The target was a tetratricopeptide repeat protein from Comamonadaceae.

Target sequence: MPDTADTDIFQRFLADLQALPSRSRLDQADTEAIYALAYQQAVHGHFDTAYRYFSLLTLYRPTELKYLAGLALSYKMLQEYESAIGVYAYMAMIEADEPEHQLAIAECLLLQGNLDDARATLDLVARFCAENSGHEKTSARVQAITALLSSRDRDVA

Starting binder sequence: DDLEETFKKALSFLLKIASKTDDEEVQDKIAFLALQLLLAYGFVARQRRAYVRVKRGGKGGKDVEKAKTKVELAEQAFNKLVRYVIEEVIDQ

Structure prediction before any mutation:
Amino acid sequence: MPDTADTDIFQRFLADLQALPSRSRLDQADTEAIYALAYQQAVHGHFDTAYRYFSLLTLYRPTELKYLAGLALSYKMLQEYESAIGVYAYMAMIEADEPEHQLAIAECLLLQGNLDDARATLDLVARFCAENSGHEKTSARVQAITALLSSRDRDVA
Amino acid sequence: DDLEETFKKALSFLLKIASKTDDEEVQDKIAFLALQLLLAYGFVARQRRAYVRVKRGGKGGKDVEKAKTKVELAEQAFNKLVRYVIEEVIDQ
Repeated sequence: MPDTADTDIFQRFLADLQALPSRSRLDQADTEAIYALAYQQAVHGHFDTAYRYFSLLTLYRPTELKYLAGLALSYKMLQEYESAIGVYAYMAMIEADEPEHQLAIAECLLLQGNLDDARATLDLVARFCAENSGHEKTSARVQAITALLSSRDRDVA
Repeated sequence: DDLEETFKKALSFLLKIASKTDDEEVQDKIAFLALQLLLAYGFVARQRRAYVRVKRGGKGGKDVEKAKTKVELAEQAFNKLVRYVIEEVIDQ
């Protein structure tokens, strides 16, 4: 649990979550079985079905990165880019030393045509990769996308 | 503090919507979205406190820059999460 200054608010929120009746219906074995089904649907390209399963899974395990990744991918493949961005943003705060989640946000912004926000995000990811070793693949991807955007800006005038 | 105000407004909006419905599925979704906001705001607050400590401690300029980048990334992600949370509730 995070060491926050608002521990009382956090504890009240957790109590409210535990009082919700739907969580008592599925145990861990149930969520893993649903994950296997969701994963299989995603592999076969049935993202509308996979989305429903991953949405349910995140309700029962809200910080499980594999469920969140499946949800974000499903949103992205369904072209629900604003929702995909939201899930990737949440993942970026759970796993903050992994810049790939922020890169995924930038890619979704590009697919929306929101080039200004995509560039701002790419610039921050590039700064992070320059300041923290071990992210050469991410850095190269950022540089490639940024170069394509610079070429496009010259043609838009 | 613009982010604290944004967090409080978003949470208040979620609680208002939750009080208007008897639909358990909607209530569960709102609980998930509220949890996301709470954890995200806590993370941003930690990054901000870390930046203040580094800057106030007289650390080298590179350490201050690294901490600043982490705050900027966290704040941008938080704002995007808030937009997602608001839109999810409006769509019911």

Every structure and binding outcome described here was computed rather than measured.

## Trial 1: A31L+L38M

We began on the binder's second helix with A31L+L38M. Ala31 rested against the target's Leu17 and Leu20, and Leu38 against its Phe10 and Phe13.

The variant was predicted to associate less readily than the starting binder, which remained the parent sequence, the best design so far. Met38 kept both phenylalanines, but the larger Leu31 lost target Leu20. Perhaps leucine fitted less neatly than alanine, though neither substitution was tested alone.

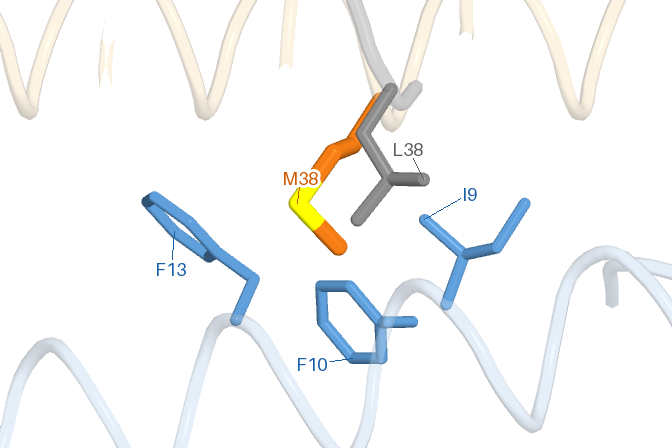
L38M near target Ile9, Phe10 and Phe13, with the old side chain gray, the new one orange and target residues blue. Dashes in these pictures mark polar contacts in a single prediction; the text follows the consensus of the predictions, so the two can differ.

## Trial 2: Q36M+K80R

Next came Q36M+K80R. The binder's Gln36 lay against target Tyr90, while its Lys80, on the third helix, lay against target Ile85 and Ile105.

The prediction, in short, was a large improvement, and this became the parent sequence. Met36 stayed on Tyr90, offering the ring a less polar partner. Arg80 kept both isoleucines and added a hydrogen bond to target Thr121, plausibly thanks to its longer reach. Elsewhere, binder Tyr84 gained packing and a hydrogen bond with target Tyr75, while hydrogen bonds to target Gln102 and Ser83 disappeared. Either substitution, or both, could have driven the gain.

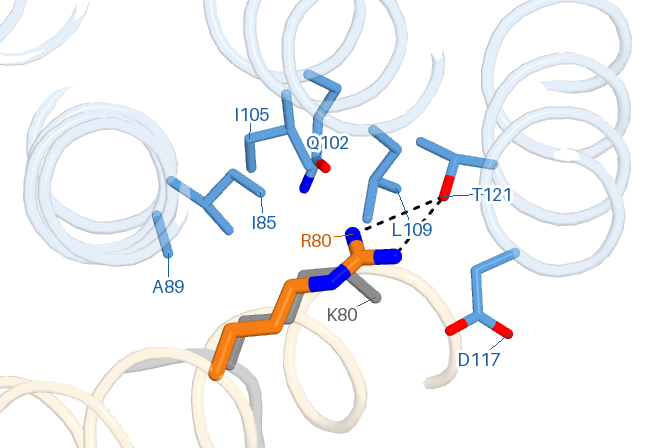
K80R among target Ile85, Ile105 and Thr121.

## Trial 3: R53V+L73F

In R53V+L73F, the binder's Arg53 had no lasting contact with the target, whereas its Leu73 nestled among target Gln102, Leu124 and Phe128.

With this pair included, the binder was expected to underperform the parent sequence. Phe73 kept those neighbours, reached target Val125 and made a backbone hydrogen bond to Gln102, but binder Thr69 lost its hydrogen bond to target Arg127. The ring may have nudged the helix out of place despite its extra contacts.

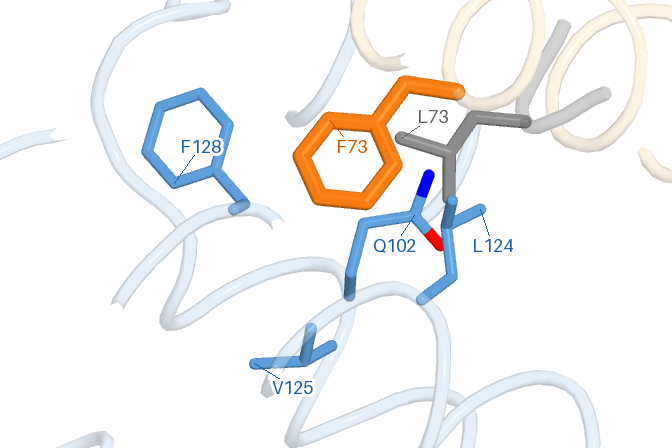
L73F beside target Gln102, Leu124, Val125 and Phe128.

## Trial 4: M36V+L73M+A77W

Before M36V+L73M+A77W, the binder's Met36 touched target Tyr90, its Leu73 touched target Gln102, Leu124 and Phe128, and its small Ala77 faced target Ala89 and Met93.

What these substitutions did, basically, was sharply reduce predicted binding. Val36 still met Tyr90, and Met73 lost Gln102. Trp77 spread onto target Ala92 and Ala96 and hydrogen-bonded to Gln102. So large a ring in an alanine's place could have wedged the helices apart, although the other changes may have contributed.

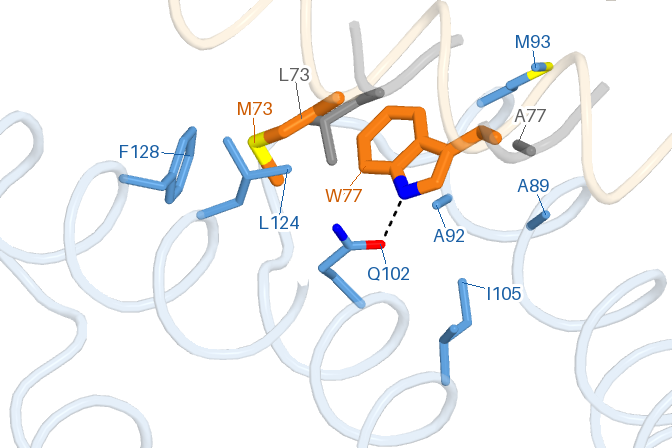
A77W+L73M with target Ala89, Met93, Gln102, Leu124 and Phe128.

## Trial 5: Q27L+E65D

Q27L+E65D changed the binder's Gln27, which had no regular target partner, and its Glu65, which sat near another negative charge, target Glu131.

Following these substitutions, computed binding was essentially unaltered, so they were set aside. Leu27 found no partner either, and the shorter Asp65 only grazed Glu131. Any relief of repulsion was apparently too small to matter.

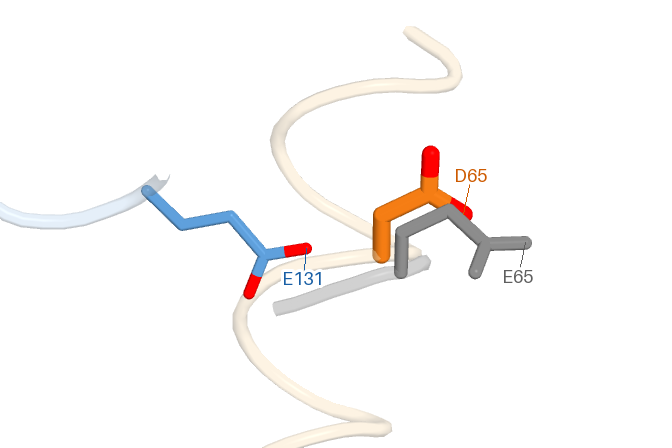
E65D next to target Glu131.

## Trial 6: R53M+K66N

With R53M+K66N, we returned to the binder's unengaged Arg53 and also changed its Lys66, which leaned on target Glu131 and hydrogen-bonded to that residue's backbone.

The variant was predicted to associate about as readily as the parent sequence, which stayed in place. Met53 remained unengaged, while Asn66 still touched Glu131 and bonded to target Asn132 instead. It looked like an even exchange of polar contacts.

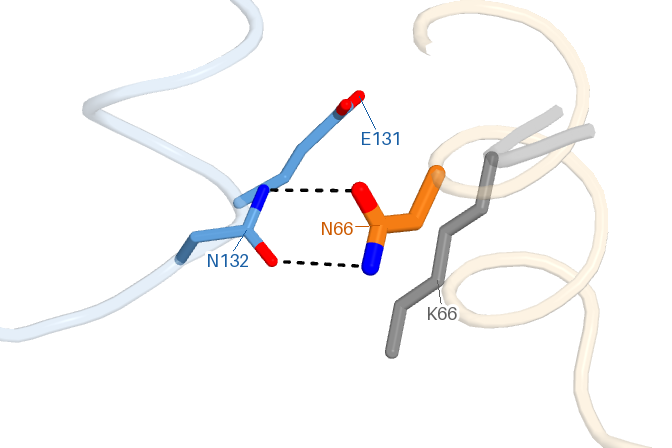
K66N alongside target Glu131 and Asn132.

## Trial 7: F32A+E65D+A77N

Then came F32A+E65D+A77N. The binder's Phe32 covered target Thr58, Leu59 and Pro62, its Glu65 sat near target Glu131, and its Ala77 faced target Ala89 and Met93.

In summary, this was a predicted improvement, and it became the parent sequence. Ala32 kept only Leu59, and Asp65 remained near the like charge of Glu131. Asn77 preserved alanine's contacts and hydrogen-bonded to target Gln102, as binder Gln76 now did too. Binder Leu11 also settled against target Phe13. A compact amide reaching Gln102 offered a plausible explanation, but A77N was never isolated.

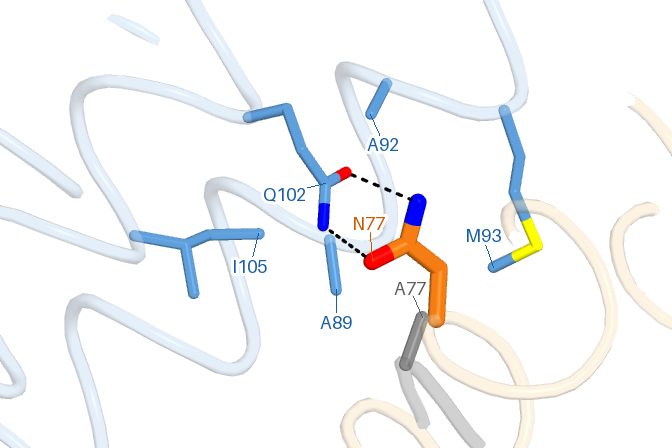
A77N amid target Ala89, Met93 and Gln102.

## Trial 8: L73Q+F78Y

L73Q+F78Y added polarity to the binder's third helix, where Leu73 touched target Gln102, Leu124 and Phe128, and Phe78 just brushed target Met93.

As long as it carried this pair, the binder trailed the parent sequence in the predictions. Gln73 hydrogen-bonded to Gln102 but gave up Leu124 and Phe128, while Tyr78 remained marginal. The new bond probably could not repay the lost hydrophobic packing.

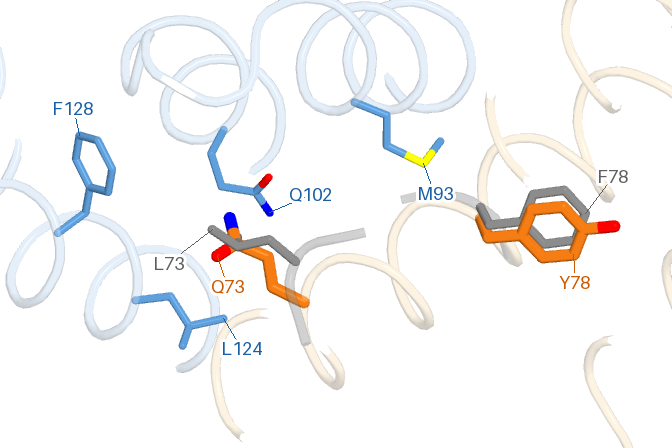
L73Q+F78Y near target Met93, Gln102, Leu124 and Phe128.

## Trial 9: F43Y+K70F

F43Y+K70F replaced the binder's Phe43, which lay over target Met93 and Ala96, and its Lys70, which skimmed target Phe128 and Asn132.

Basically, the pair left modelled binding as it was, and was not kept. Tyr43 held the same partners, suggesting room for a hydroxyl. Phe70 settled against target Ala96 and Phe128, and the contacts did not explain why that brought no benefit.

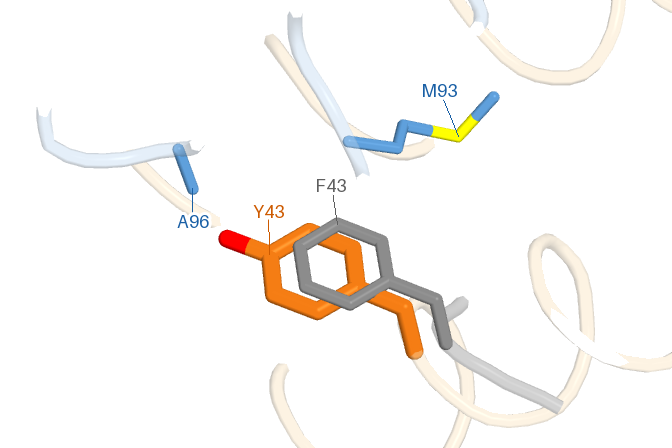
F43Y beside target Met93 and Ala96.

## Trial 10: L38F+E88L

Ahead of L38F+E88L, binder Leu38 touched target Phe10 and Phe13, and binder Glu88, late in the third helix, hydrogen-bonded to target Tyr75.

After the change, predicted binding was much the same, and the parent sequence stood. Phe38 retained only Phe10, Leu88 hardly reached Tyr75, and binder Gln76 lost its bond to target Gln102. Those hydrogen bonds may have been worth little, as is common when water can substitute.

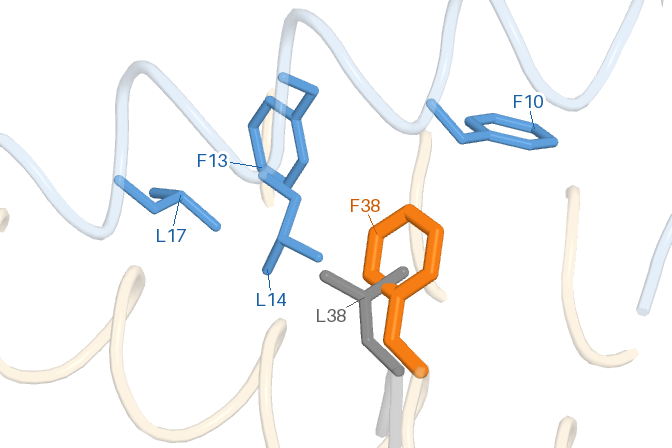
L38F with target Phe10, Phe13, Leu14 and Leu17.

## Trial 11: L15M+K70F+Q76K

L15M+K70F+Q76K brought in the binder's first helix, where Leu15 touched target Phe13. Binder Lys70 skimmed target Phe128 and Asn132, and binder Gln76 hydrogen-bonded to target Gln102.

This variant was computed to associate about as readily as the parent sequence and was left behind. Met15 kept Phe13, and Phe70 again met target Ala96 and Phe128. Lys76 traded its hydrogen bond for a salt bridge with target Asp117 and contact with target Leu124, perhaps of similar value.

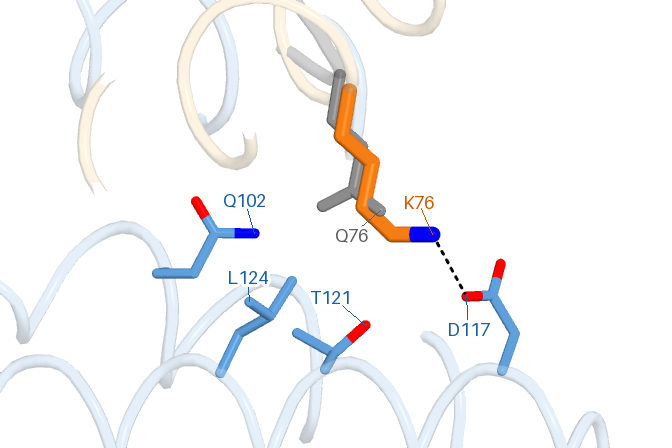
Q76K among target Gln102, Asp117, Thr121 and Leu124.

## Trial 12: L15M+R46S

L15M+R46S revisited binder Leu15, on target Phe13, together with binder Arg46, which made no persistent contact.

The computed verdict was a neutral change, and neither substitution was adopted. Met15 held Phe13, Ser46 stayed free of the target, and binder Leu11 picked up target Phe10. Methionine seemed an adequate hydrophobic stand-in for leucine here.

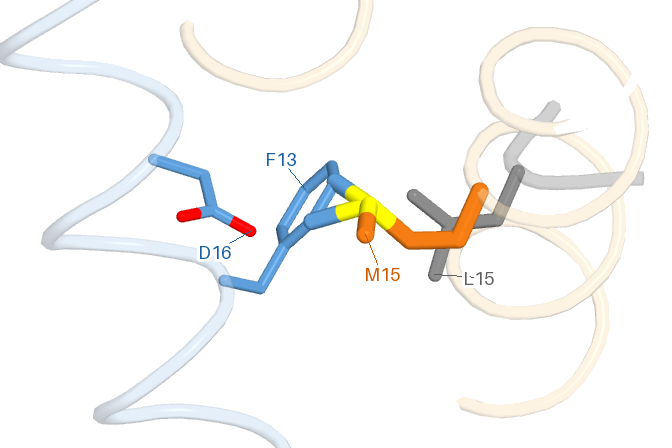
L15M near target Phe13 and Asp16.

## Trial 13: L15H+L38R+E72D

For L15H+L38R+E72D, recall that both binder leucines touched target Phe13, with Leu38 also on target Phe10. Binder Glu72 lay against target Leu124 and formed a salt bridge with target Arg127.

With all three included, the binder was expected to track the parent sequence closely, and did not replace it. His15 and Arg38 lost their hold on the target, while Asp72 kept only the salt bridge. The contacts did not explain this tolerance, unless that phenylalanine patch contributed little.

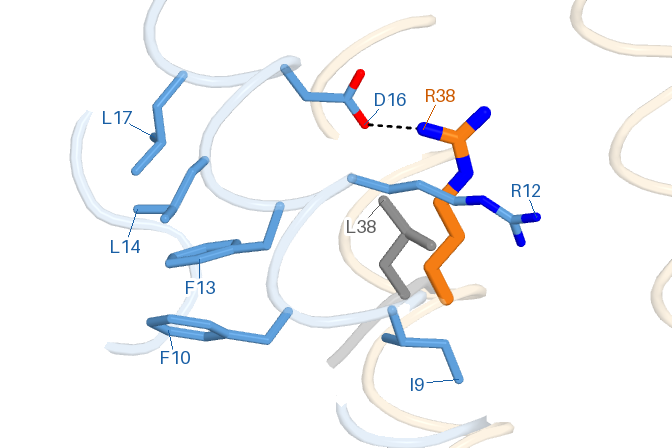
L38R beside target Phe10, Arg12, Phe13 and Asp16.

## Trial 14: L14M+G42K

L14M+G42K altered the binder's Leu14 and Gly42, on its first and second helices, neither in regular contact with the target.

What this did, in effect, was leave predicted binding unchanged, along with the parent sequence. Met14 gained no partner and Lys42 merely brushed target Phe10, so both probably lay too far out to matter.

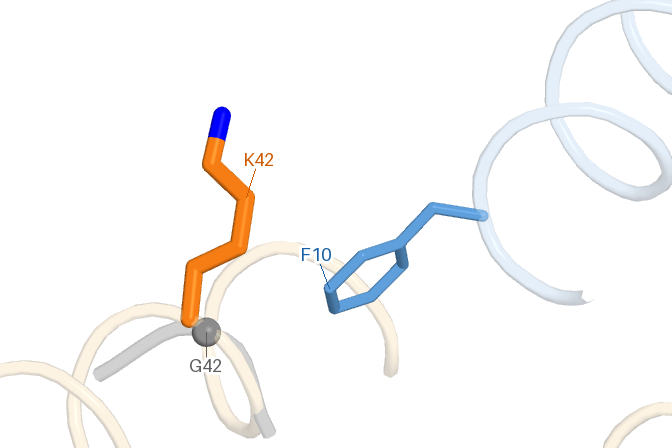
G42K near target Phe10.

## Trial 15: D28M+E72F

D28M+E72F removed two acids from the binder. Asp28 scarcely reached target Ser22, while Glu72 touched target Leu124 and paired with target Arg127.

Following the swap, modelled binding was about the same, and the parent sequence was retained. Met28 stretched across target Ser22, Arg23, Leu59 and Tyr60, whereas Phe72 lost both partners. A gain in one place may have cancelled a loss in the other.

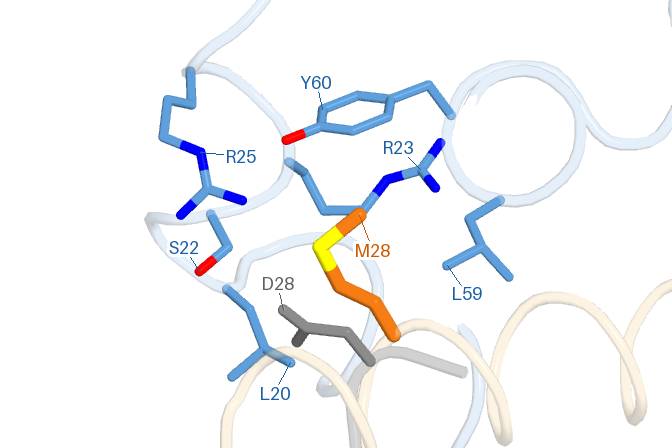
D28M among target Ser22, Arg23, Leu59 and Tyr60.

## Trial 16: L35I+A40P+F43P

L35I+A40P+F43P fell entirely within the binder's second helix. There Leu35 grazed target Pro62, Ala40 touched target Met93, and Phe43 covered target Met93 and Ala96.

The variant was predicted to associate less readily than the parent sequence. Ile35 met Pro62 more fully and Pro40 added target Tyr90, but Pro43 lost the ring's contacts. Proline cannot donate a backbone hydrogen bond, so two of them may also have distorted the helix.

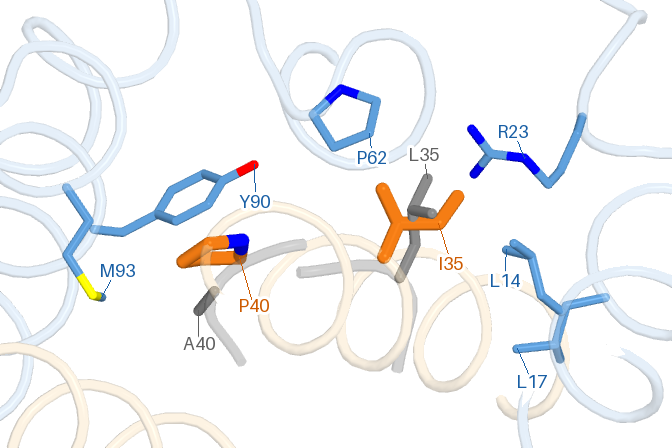
L35I+A40P with target Pro62, Tyr90 and Met93.

## Trial 17: A32R+A45S+E88D

Before A32R+A45S+E88D, the binder's Ala32 touched target Leu59, its Ala45 had no stable partner, and its Glu88 hydrogen-bonded to target Tyr75.

The prediction amounted to a setback. Arg32 added a bond to the Leu59 backbone and Ser45 stayed unengaged, but Asp88 hardly reached Tyr75, and binder Gln76 lost its bond to target Gln102. Both losses had been tolerated in trial 10, so the cost may instead have come from accommodating arginine or repositioning the acid.

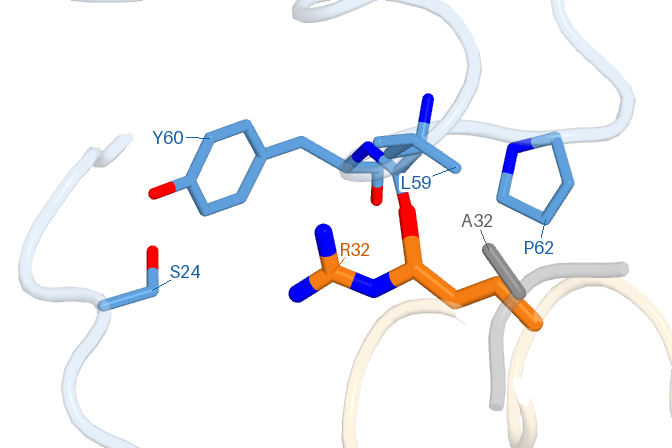
A32R beside target Ser24, Leu59, Tyr60 and Pro62.

## Trial 18: N77F+L81Y

N77F+L81Y put two rings on the binder's third helix. Asn77 touched target Ala89 and Met93 and hydrogen-bonded to target Gln102, while Leu81 rested on target Tyr90 and Met93.

What the pair did, basically, was greatly reduce predicted binding. Tyr81 kept leucine's partners. Phe77 added target Ala92 and Ile105 but lost the hydrogen bond, and binder Gln76 and Arg80 lost theirs to target Gln102 and Thr121, respectively. As with tryptophan earlier, crowding at position 77 seemed likely, though neither ring was tested alone.

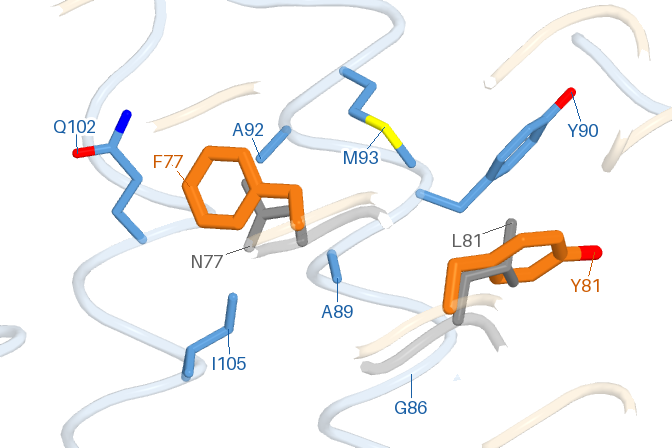
N77F+L81Y among target Ala89, Tyr90, Met93, Gln102 and Ile105.

## The resulting binder and the target's preferences

The best design came from trial 7. It carried F32A+Q36M+E65D+A77N+K80R and was predicted to bind far better than the start, with a confidently modelled interface.

Final sequence: DDLEETFKKALSFLLKIASKTDDEEVQDKIAALALMLLLAYGFVARQRRAYVRVKRGGKGGKDVDKAKTKVELAEQNFNRLVRYVIEEVIDQ

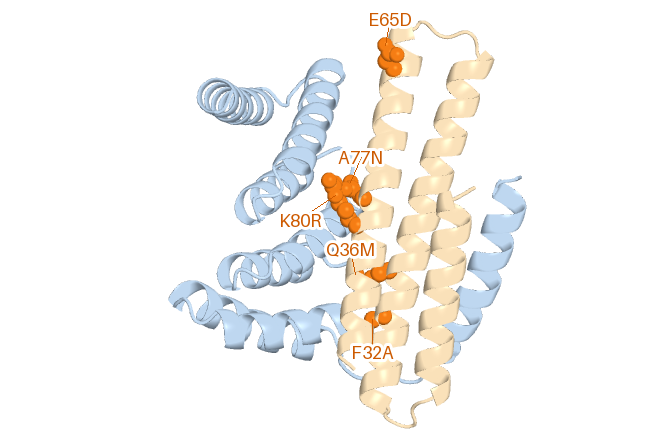
The whole final complex, with the target pale blue, the binder pale orange and side chains that differ from the start as orange spheres.

So what did the predictions favor? The binder's third helix carried much of the interface, with Leu73 on target Leu124 and Phe128, a compact Asn77 bonding to target Gln102, and Arg80 lying along target Ile85 and Ile105 to reach target Thr121. Binder Thr69 and Tyr84, never varied, supplied further hydrogen bonds. Hydrophobic side chains at binder positions 36, 40, 43 and 81 covered the target's Tyr90 and Met93 patch, while positions 15, 38, 66, 70, 72 and 76 appeared more forgiving.

The predictions disfavored variants with large rings at binder position 77, replacements for Leu73, or prolines in the second helix, and also the combinations containing Leu31 or Arg32. Because substitutions always came in groups, these remained inferences, but together they favored intact helices, snug hydrophobic packing, and hydrogen bonds added without disturbing that packing.